# Recognizing a Mixed Polar and Hydrophobic Site on a Fur Family Regulator

A surface that mixes hydrocarbon with charge makes two demands on a binder. Its nonpolar groups must be covered closely, while its charged and polar groups need partners to replace the water they lose. The site considered here, on a Fur family transcriptional regulator from Bacteroidales, poses both problems across a few helices, strands and loops. The binder is a helical miniprotein of 63 residues.

Target sequence: MASLLSVQQARERLSGFLKLNEMRQTPERFAILEAVWKIRRQFAASDVISRMEESGFRVSRSTVYQTLALLCKCGLLSLLPLEPGEIRYAVARSGFLHLVCTSCGKIREEKDPTVAAHFRGRKFEAFTPAYFSTVVYGVCSTCARRARRGAKASGKKTEY

Starting binder sequence: GLSEEELEKEAEEKIAELMAAGDDDLASILAKVMDFFERKGLKDFKESHQIFQKVYYKVKRSQ

All structures and outcomes here are computational predictions, and none has been measured in a laboratory.

In the starting model, the binder's second helix runs past target residues R61, S62, Y65, Q66, A69, C72, K73 and L79. Its third helix meets target S46, I49, R61 and Y65, along with the loop spanning L82 to I87. Each round mutates the current lead, initially the starting design, and is judged against it.

## The two contact helices

Round 1 makes A31Y in the binder's second helix, and the variant is predicted to bind far more weakly. The original alanine rests against target Y65 and Q66, whereas the tyrosine variant cannot be placed reliably on the target. A likely reason is that the helices approach too closely here to admit an aromatic ring.

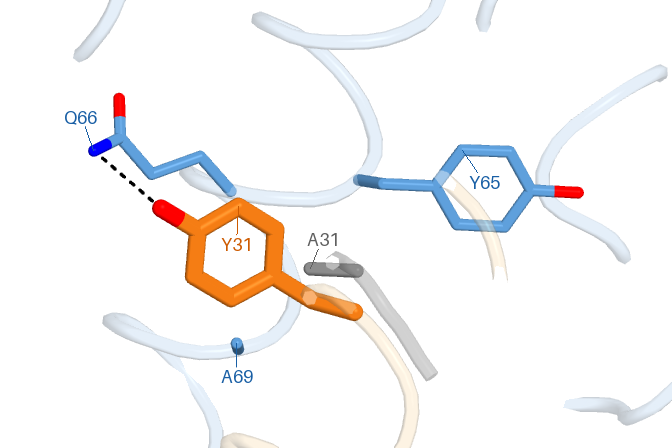
Binder mutation A31Y near target Y65, Q66 and A69, with the old side chain in gray, the new one in orange and target residues in blue. Dashes in these pictures mark polar contacts in a single prediction; a bond that most other predictions lack is treated as absent in the text.

With L26F/L30H/F45W in round 2, predicted affinity falls sharply. In the second helix, binder L26 had touched target L79, and L30 had lain against target Y65 and I87. Binder F45, in the third helix, had sat among target S46, I49, R61, Y65 and E86. No dependable complex emerges. Larger rings may crowd the interface and histidine may be too polar for its surroundings, but these effects cannot be separated.

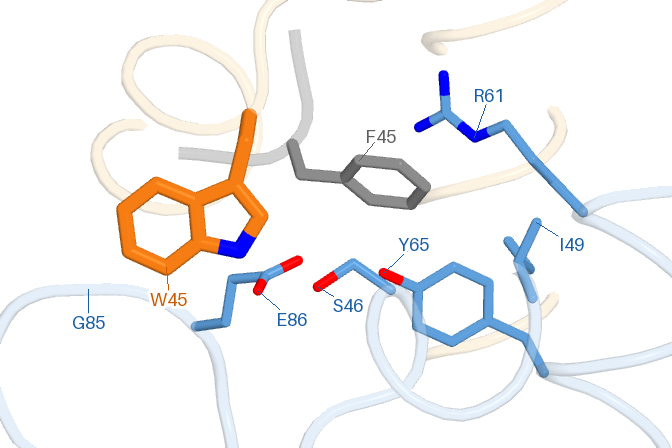
F45W, with the variant laid onto the earlier design's pose, near target S46, I49, R61, Y65 and E86.

Round 3 combines S28D/A31G/F52Y and comes out far behind in the prediction. Binder S28, in the second helix, had hydrogen-bonded to target K73, and F52, in the third, had covered target I87. The binding geometry is now uncertain. Glycine removes the methyl group that met target Y65 and Q66 and tends to loosen helices, although either accompanying mutation could also be responsible.

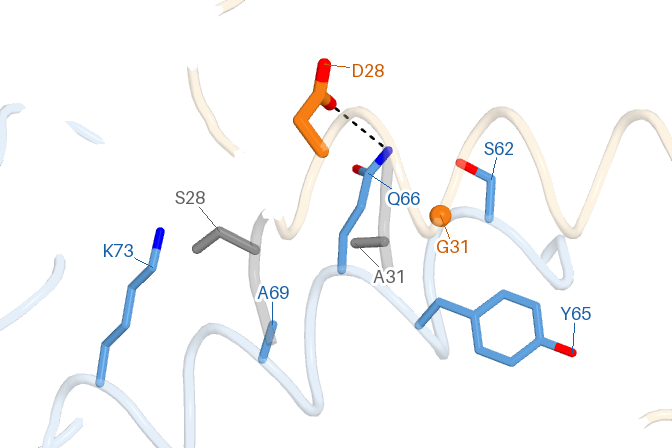
A31G and S28D, shown with target S62, Y65, Q66, A69 and K73.

## Around target Y65 and R61

H49R, in the binder's third helix, lowers predicted affinity greatly in round 4. The histidine had hydrogen-bonded to target Y65 and nestled against Y65, E86 and I87. Arginine might seem a natural partner for target E86, yet the model finds no convincing arrangement. Its long side chain, which donates hydrogen bonds but does not accept them, may be a poor match for this niche.

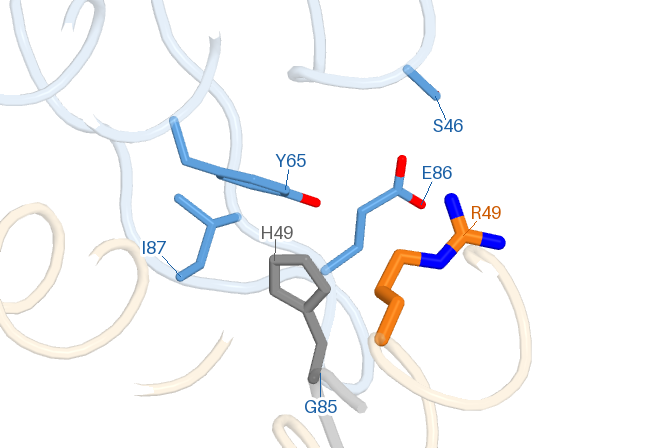
H49R beside target Y65, E86 and I87.

In round 5, the second-helix mutation M34G is predicted to bind much more weakly. Methionine had laid its flexible, sulfur-containing chain against target Y65, and without it the complex is poorly defined. Glycine probably costs both coverage of the ring and helix stability.

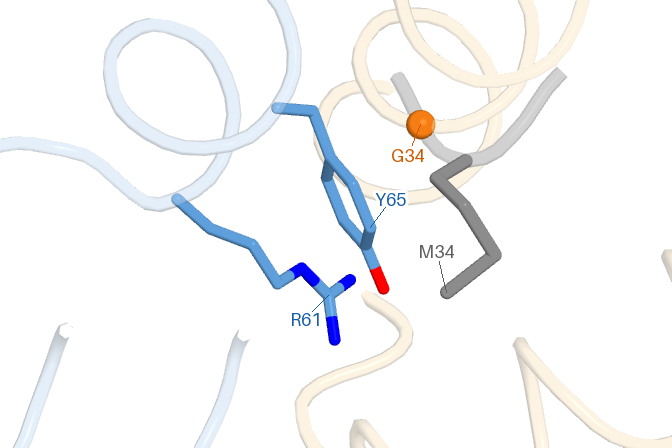
M34G beside target R61 and Y65.

Round 6 makes F45Y in the third helix, and predicted affinity rises. The ring keeps its contacts with target S46, I49, R61 and E86, gives up the one with Y65, and gains a hydrogen bond to R61. Tyrosine appears to suit a pocket with both nonpolar and polar walls, since it preserves the ring's shape while adding a hydroxyl. This variant becomes the current lead.

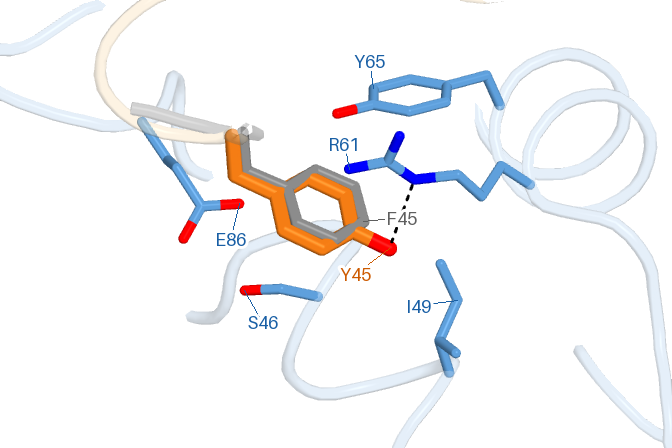
F45Y among target S46, I49, R61, Y65 and E86.

## The target loop and the helical face beside it

Round 7 tests Q53S in the binder's third helix, which comes out far behind in the prediction. Glutamine had hydrogen-bonded to the backbone of target G85 and touched I87. Serine holds no lasting contact with the target. Although polar, it is probably too short to reach the loop.

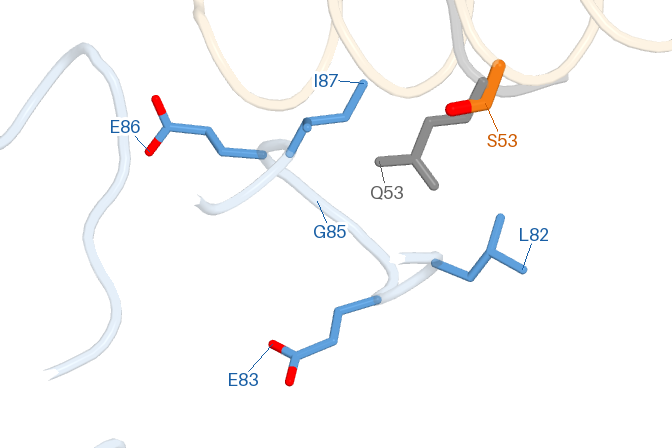
Q53S facing target L82, E83, G85, E86 and I87.

Predicted affinity drops steeply in round 8 with M34I/D35R/Y45P, and the partners no longer adopt a trustworthy arrangement. Binder M34 had covered target Y65, its neighbor D35 had only grazed target S62, and Y45 had filled the pocket beside target R61. Proline removes the ring and constrains the backbone, while arginine brings positive charge near target R61. Any of the mutations could contribute.

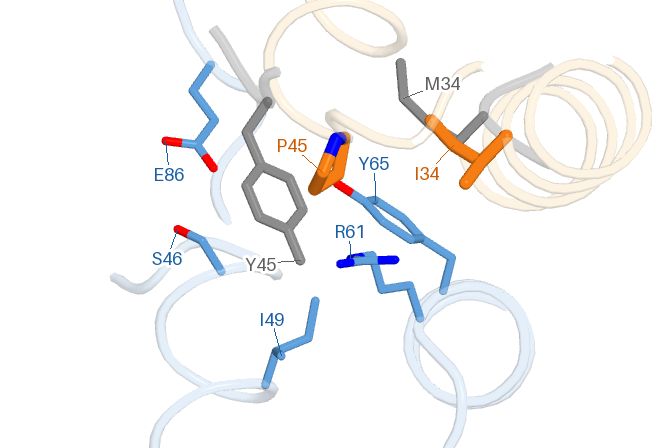
Y45P and M34I, shown with target S46, I49, R61, Y65 and E86.

Round 9 isolates M34I, which by itself is predicted to bind far more weakly. Isoleucine still touches target Y65 and now meets R61 too. Elsewhere, binder D25 gains contact with target K73, and binder S48 hydrogen-bonds to target R61, while binder Y45 loses its bond to that arginine. These exchanges do not readily explain so large a loss. Isoleucine branches close to the backbone, so it may be unable to follow the target's surface as methionine does.

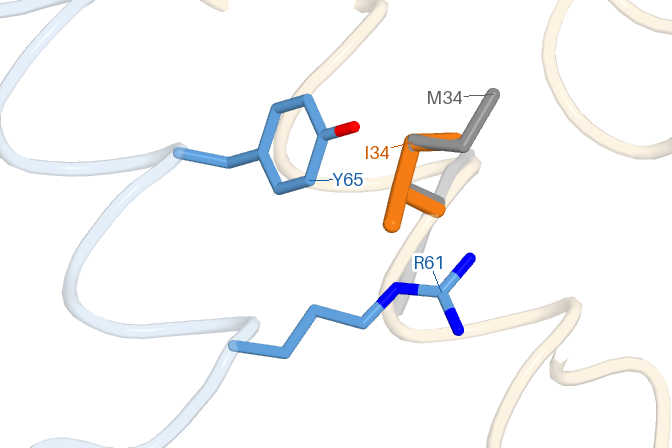
M34I beside target R61 and Y65.

A31L, in round 10, also leaves the design far behind in the prediction. The snug contact of alanine with target Y65 and Q66 gives way to an unresolved binding mode. Since leucine is nonpolar and favors helices, its size is the likeliest problem, as with tyrosine at this position.

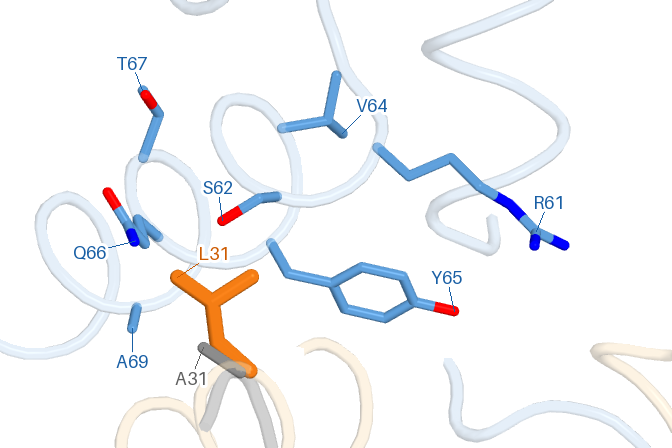
A31L, with the variant laid onto the earlier design's pose, near target S62, Y65, Q66 and A69.

Round 11 brings together A31E/Y45W/Y57H, and predicted affinity falls a long way. Glutamate puts bulk and charge where alanine met target Y65 and Q66, and tryptophan enlarges the ring beside target R61. Binder Y57, late in the third helix, had only brushed target P81. The model offers no credible complex. Crowding at position 31 would fit the earlier rounds, but the cause is not isolated, and tryptophan at 45 has appeared only alongside other mutations.

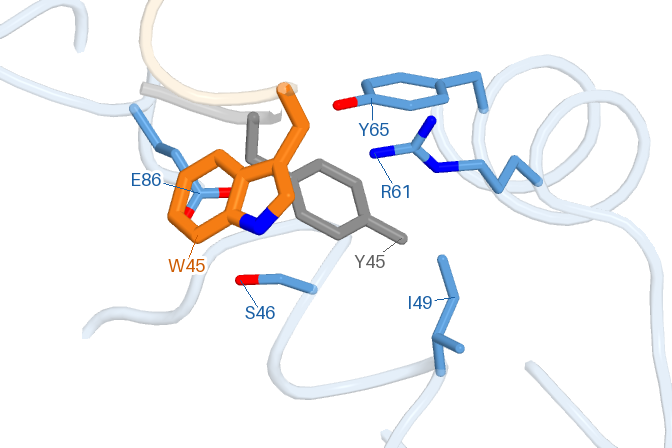
Y45W, with the variant laid onto the earlier design's pose, among target S46, I49, R61, Y65 and E86.

## The binder's connecting loop

In round 12, K43Y leaves predicted affinity essentially unchanged. This residue lies in the loop between the binder's second and third helices, and both lysine and tyrosine hydrogen-bond to target R61 through the backbone. That probably explains why the side chain matters little. A contact between binder L26 and target P81 disappears without evident cost, and the current lead keeps K43.

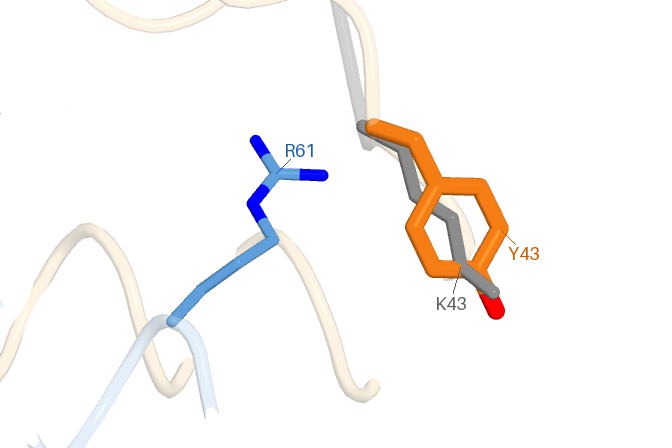
K43Y near target R61.

## Between target Y65 and I87

Round 13 introduces L30K in the binder's second helix, and the design is predicted to bind much more weakly. Leucine had bridged target Y65 and I87, but with lysine the binder finds no well-defined position. Burying a charged amine between these largely nonpolar side chains would be expected to be costly.

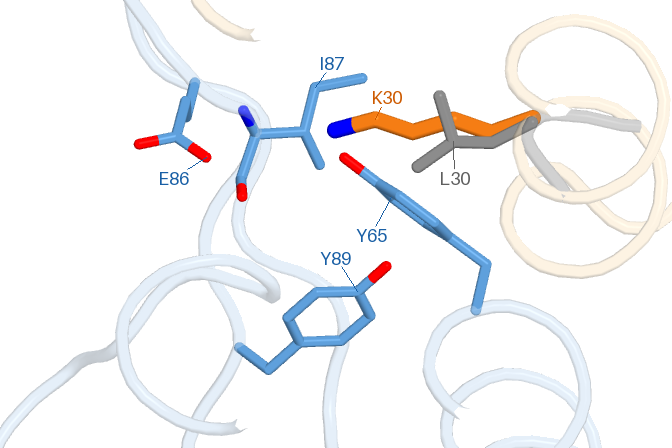
L30K, with the variant laid onto the earlier design's pose, near target Y65, E86, I87 and Y89.

L30M follows in round 14, with another large fall in predicted affinity. Methionine is hydrophobic, yet it too fails to give a reliable complex. Charge therefore cannot be the whole explanation at this position. The gap between target Y65 and I87 seems to call for the compact, forked shape of leucine.

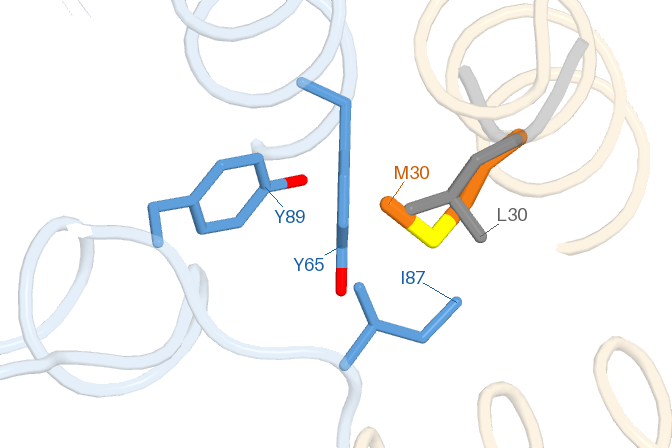
L30M near target Y65, I87 and Y89.

Round 15 makes Q53A and comes out far behind in the prediction. Like serine, alanine loses both the hydrogen bond to the backbone of target G85 and the contact with I87. Alanine is a good helix former, so the two results together point to lost reach toward the loop as the probable cause.

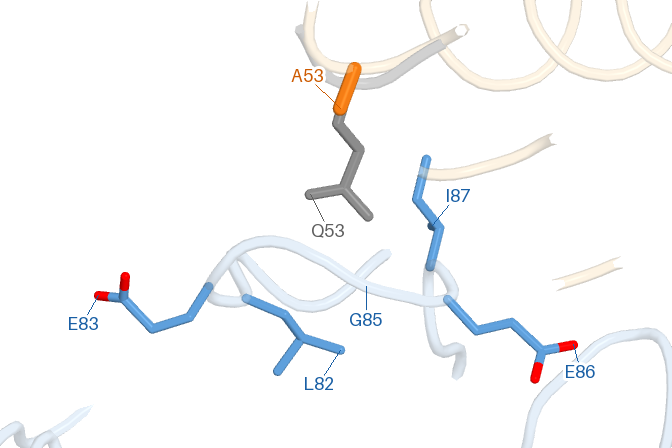
Q53A facing target L82, E83, G85, E86 and I87.

With H49E in round 16, the design is predicted to bind more tightly. In the current lead, histidine hydrogen-bonds to target Y65 and to the backbone of I87. Glutamate retains both bonds and stays against both residues, but no longer touches target E86. A carboxylate is a strong acceptor, which may explain why it suits this niche when arginine does not.

The surrounding contacts also shift. The backbones of binder M34 and L42 now hydrogen-bond to target R61, and binder K46 meets target E86, while binder Y45 loses its bond to R61 and its contact with E86. The gain may owe something to this wider adjustment. The variant, carrying F45Y/H49E, becomes the current lead.

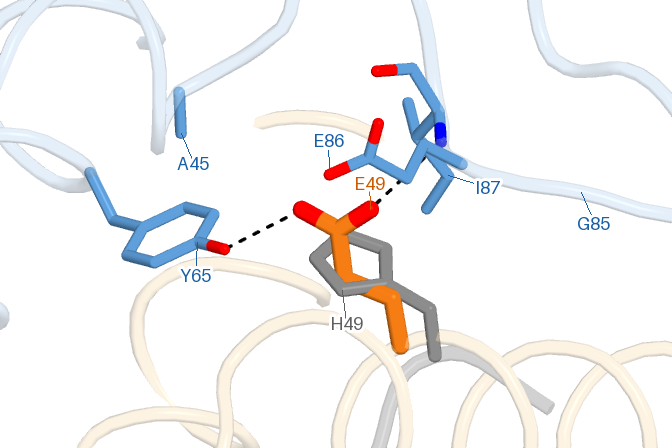
H49E among target A45, Y65, G85, E86 and I87.

## Along the second helix, from target L79 to R61

Round 17 tries L26M near the start of the binder's second helix, and the prediction is about level with the current lead. Methionine lies against target L79 just as leucine does. This peripheral contact seems less particular about shape than the one at position 30. The mutation is not carried forward.

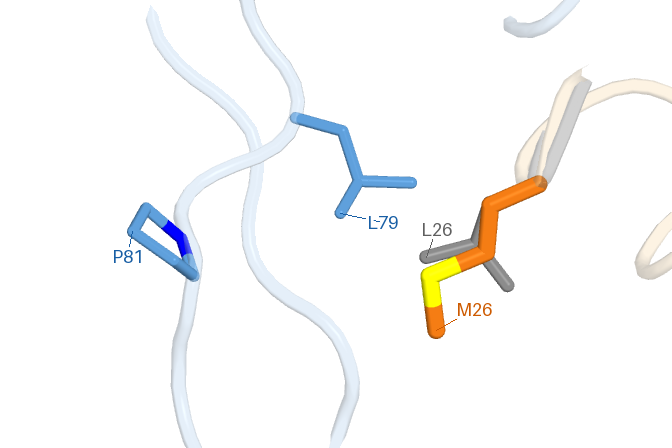
L26M beside target L79 and P81.

Predicted affinity falls with M34S in round 18. Serine still touches target Y65, but the backbone hydrogen bond from this position to target R61 is gone, and binder A27 loses contact with target C72. New contacts of binder Y45, K46 and E49 with target A45, G85 and E86, respectively, do not make up the difference. The loss is milder than with glycine or isoleucine, though those were tested in earlier leads. All three results suggest a need for methionine's long, unbranched chain.

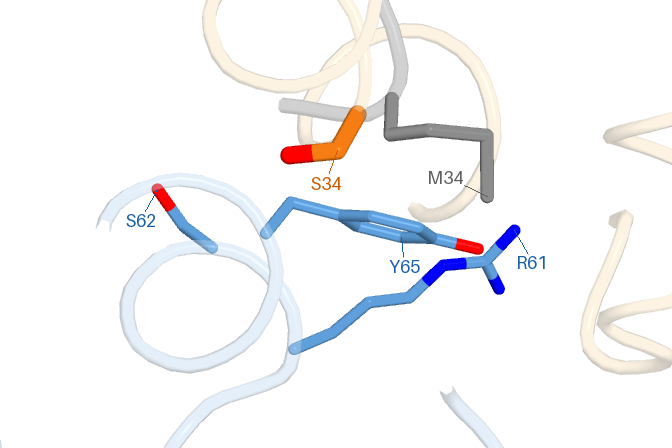
M34S near target R61, S62 and Y65.

Round 19 combines K14L/D23E/E38D and comes out ahead in the prediction. Binder position 14, in the first helix, and position 23, in the loop after it, make no sustained contact with the target before or after mutation. At position 38 in the second helix, glutamate had merely rested against target R61, whereas aspartate forms a salt bridge with it. The shorter side chain may position its carboxylate better. This is a plausible source of the gain, but the other two mutations could act through the binder's own fold, so the credit belongs to the set. All three are kept.

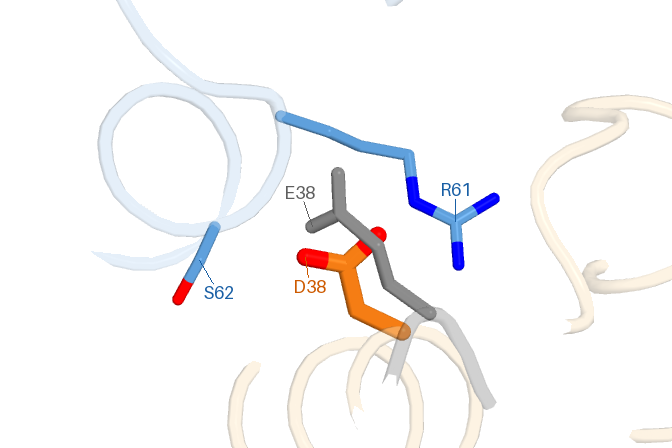
E38D beside target R61 and S62.

## The assembled interface

The best design overall is the lead from round 19, which carries K14L/D23E/E38D/F45Y/H49E. It is predicted to bind far more tightly than the starting design, and its interface is modelled with confidence.

Final binder sequence: GLSEEELEKEAEELIAELMAAGEDDLASILAKVMDFFDRKGLKDYKESEQIFQKVYYKVKRSQ

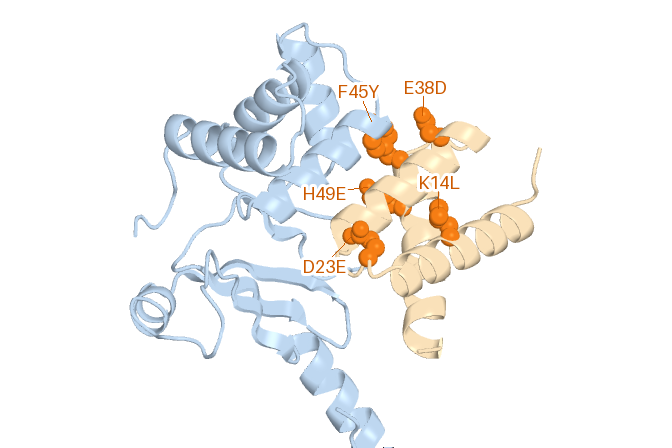
The whole final complex, with the target in pale blue, the binder in pale orange and the side chains that differ from the start as orange spheres.

## What the target asks of a binder

The predictions favor a closely fitted nonpolar center around target Y65. On the binder, this means a small alanine at 31, leucine at 30 to bridge target Y65 and I87, and a flexible methionine at 34. Binder A27, against target A69 and C72, and F52, against target I87, extend this surface, though neither is tested alone.

Around that center, the predictions favor well-placed polar groups. Tyrosine at binder position 45 suits the mixed pocket formed by target A45, S46, I49, R61 and Y65. Glutamate at 49 hydrogen-bonds to target Y65 and the I87 backbone, and glutamine at 53 reaches the backbone of target E83 and G85. Target R61 is met by binder S48, by the backbone at 34, 42 and 43, and by aspartate at 38, whose individual benefit remains unproven.

The modelled interface tolerates methionine at binder position 26 and tyrosine at 43. It disfavors bulk at 31, lysine or even methionine at 30, isoleucine or very small residues at 34, arginine at 49, and side chains at 53 too short to reach the target's loop.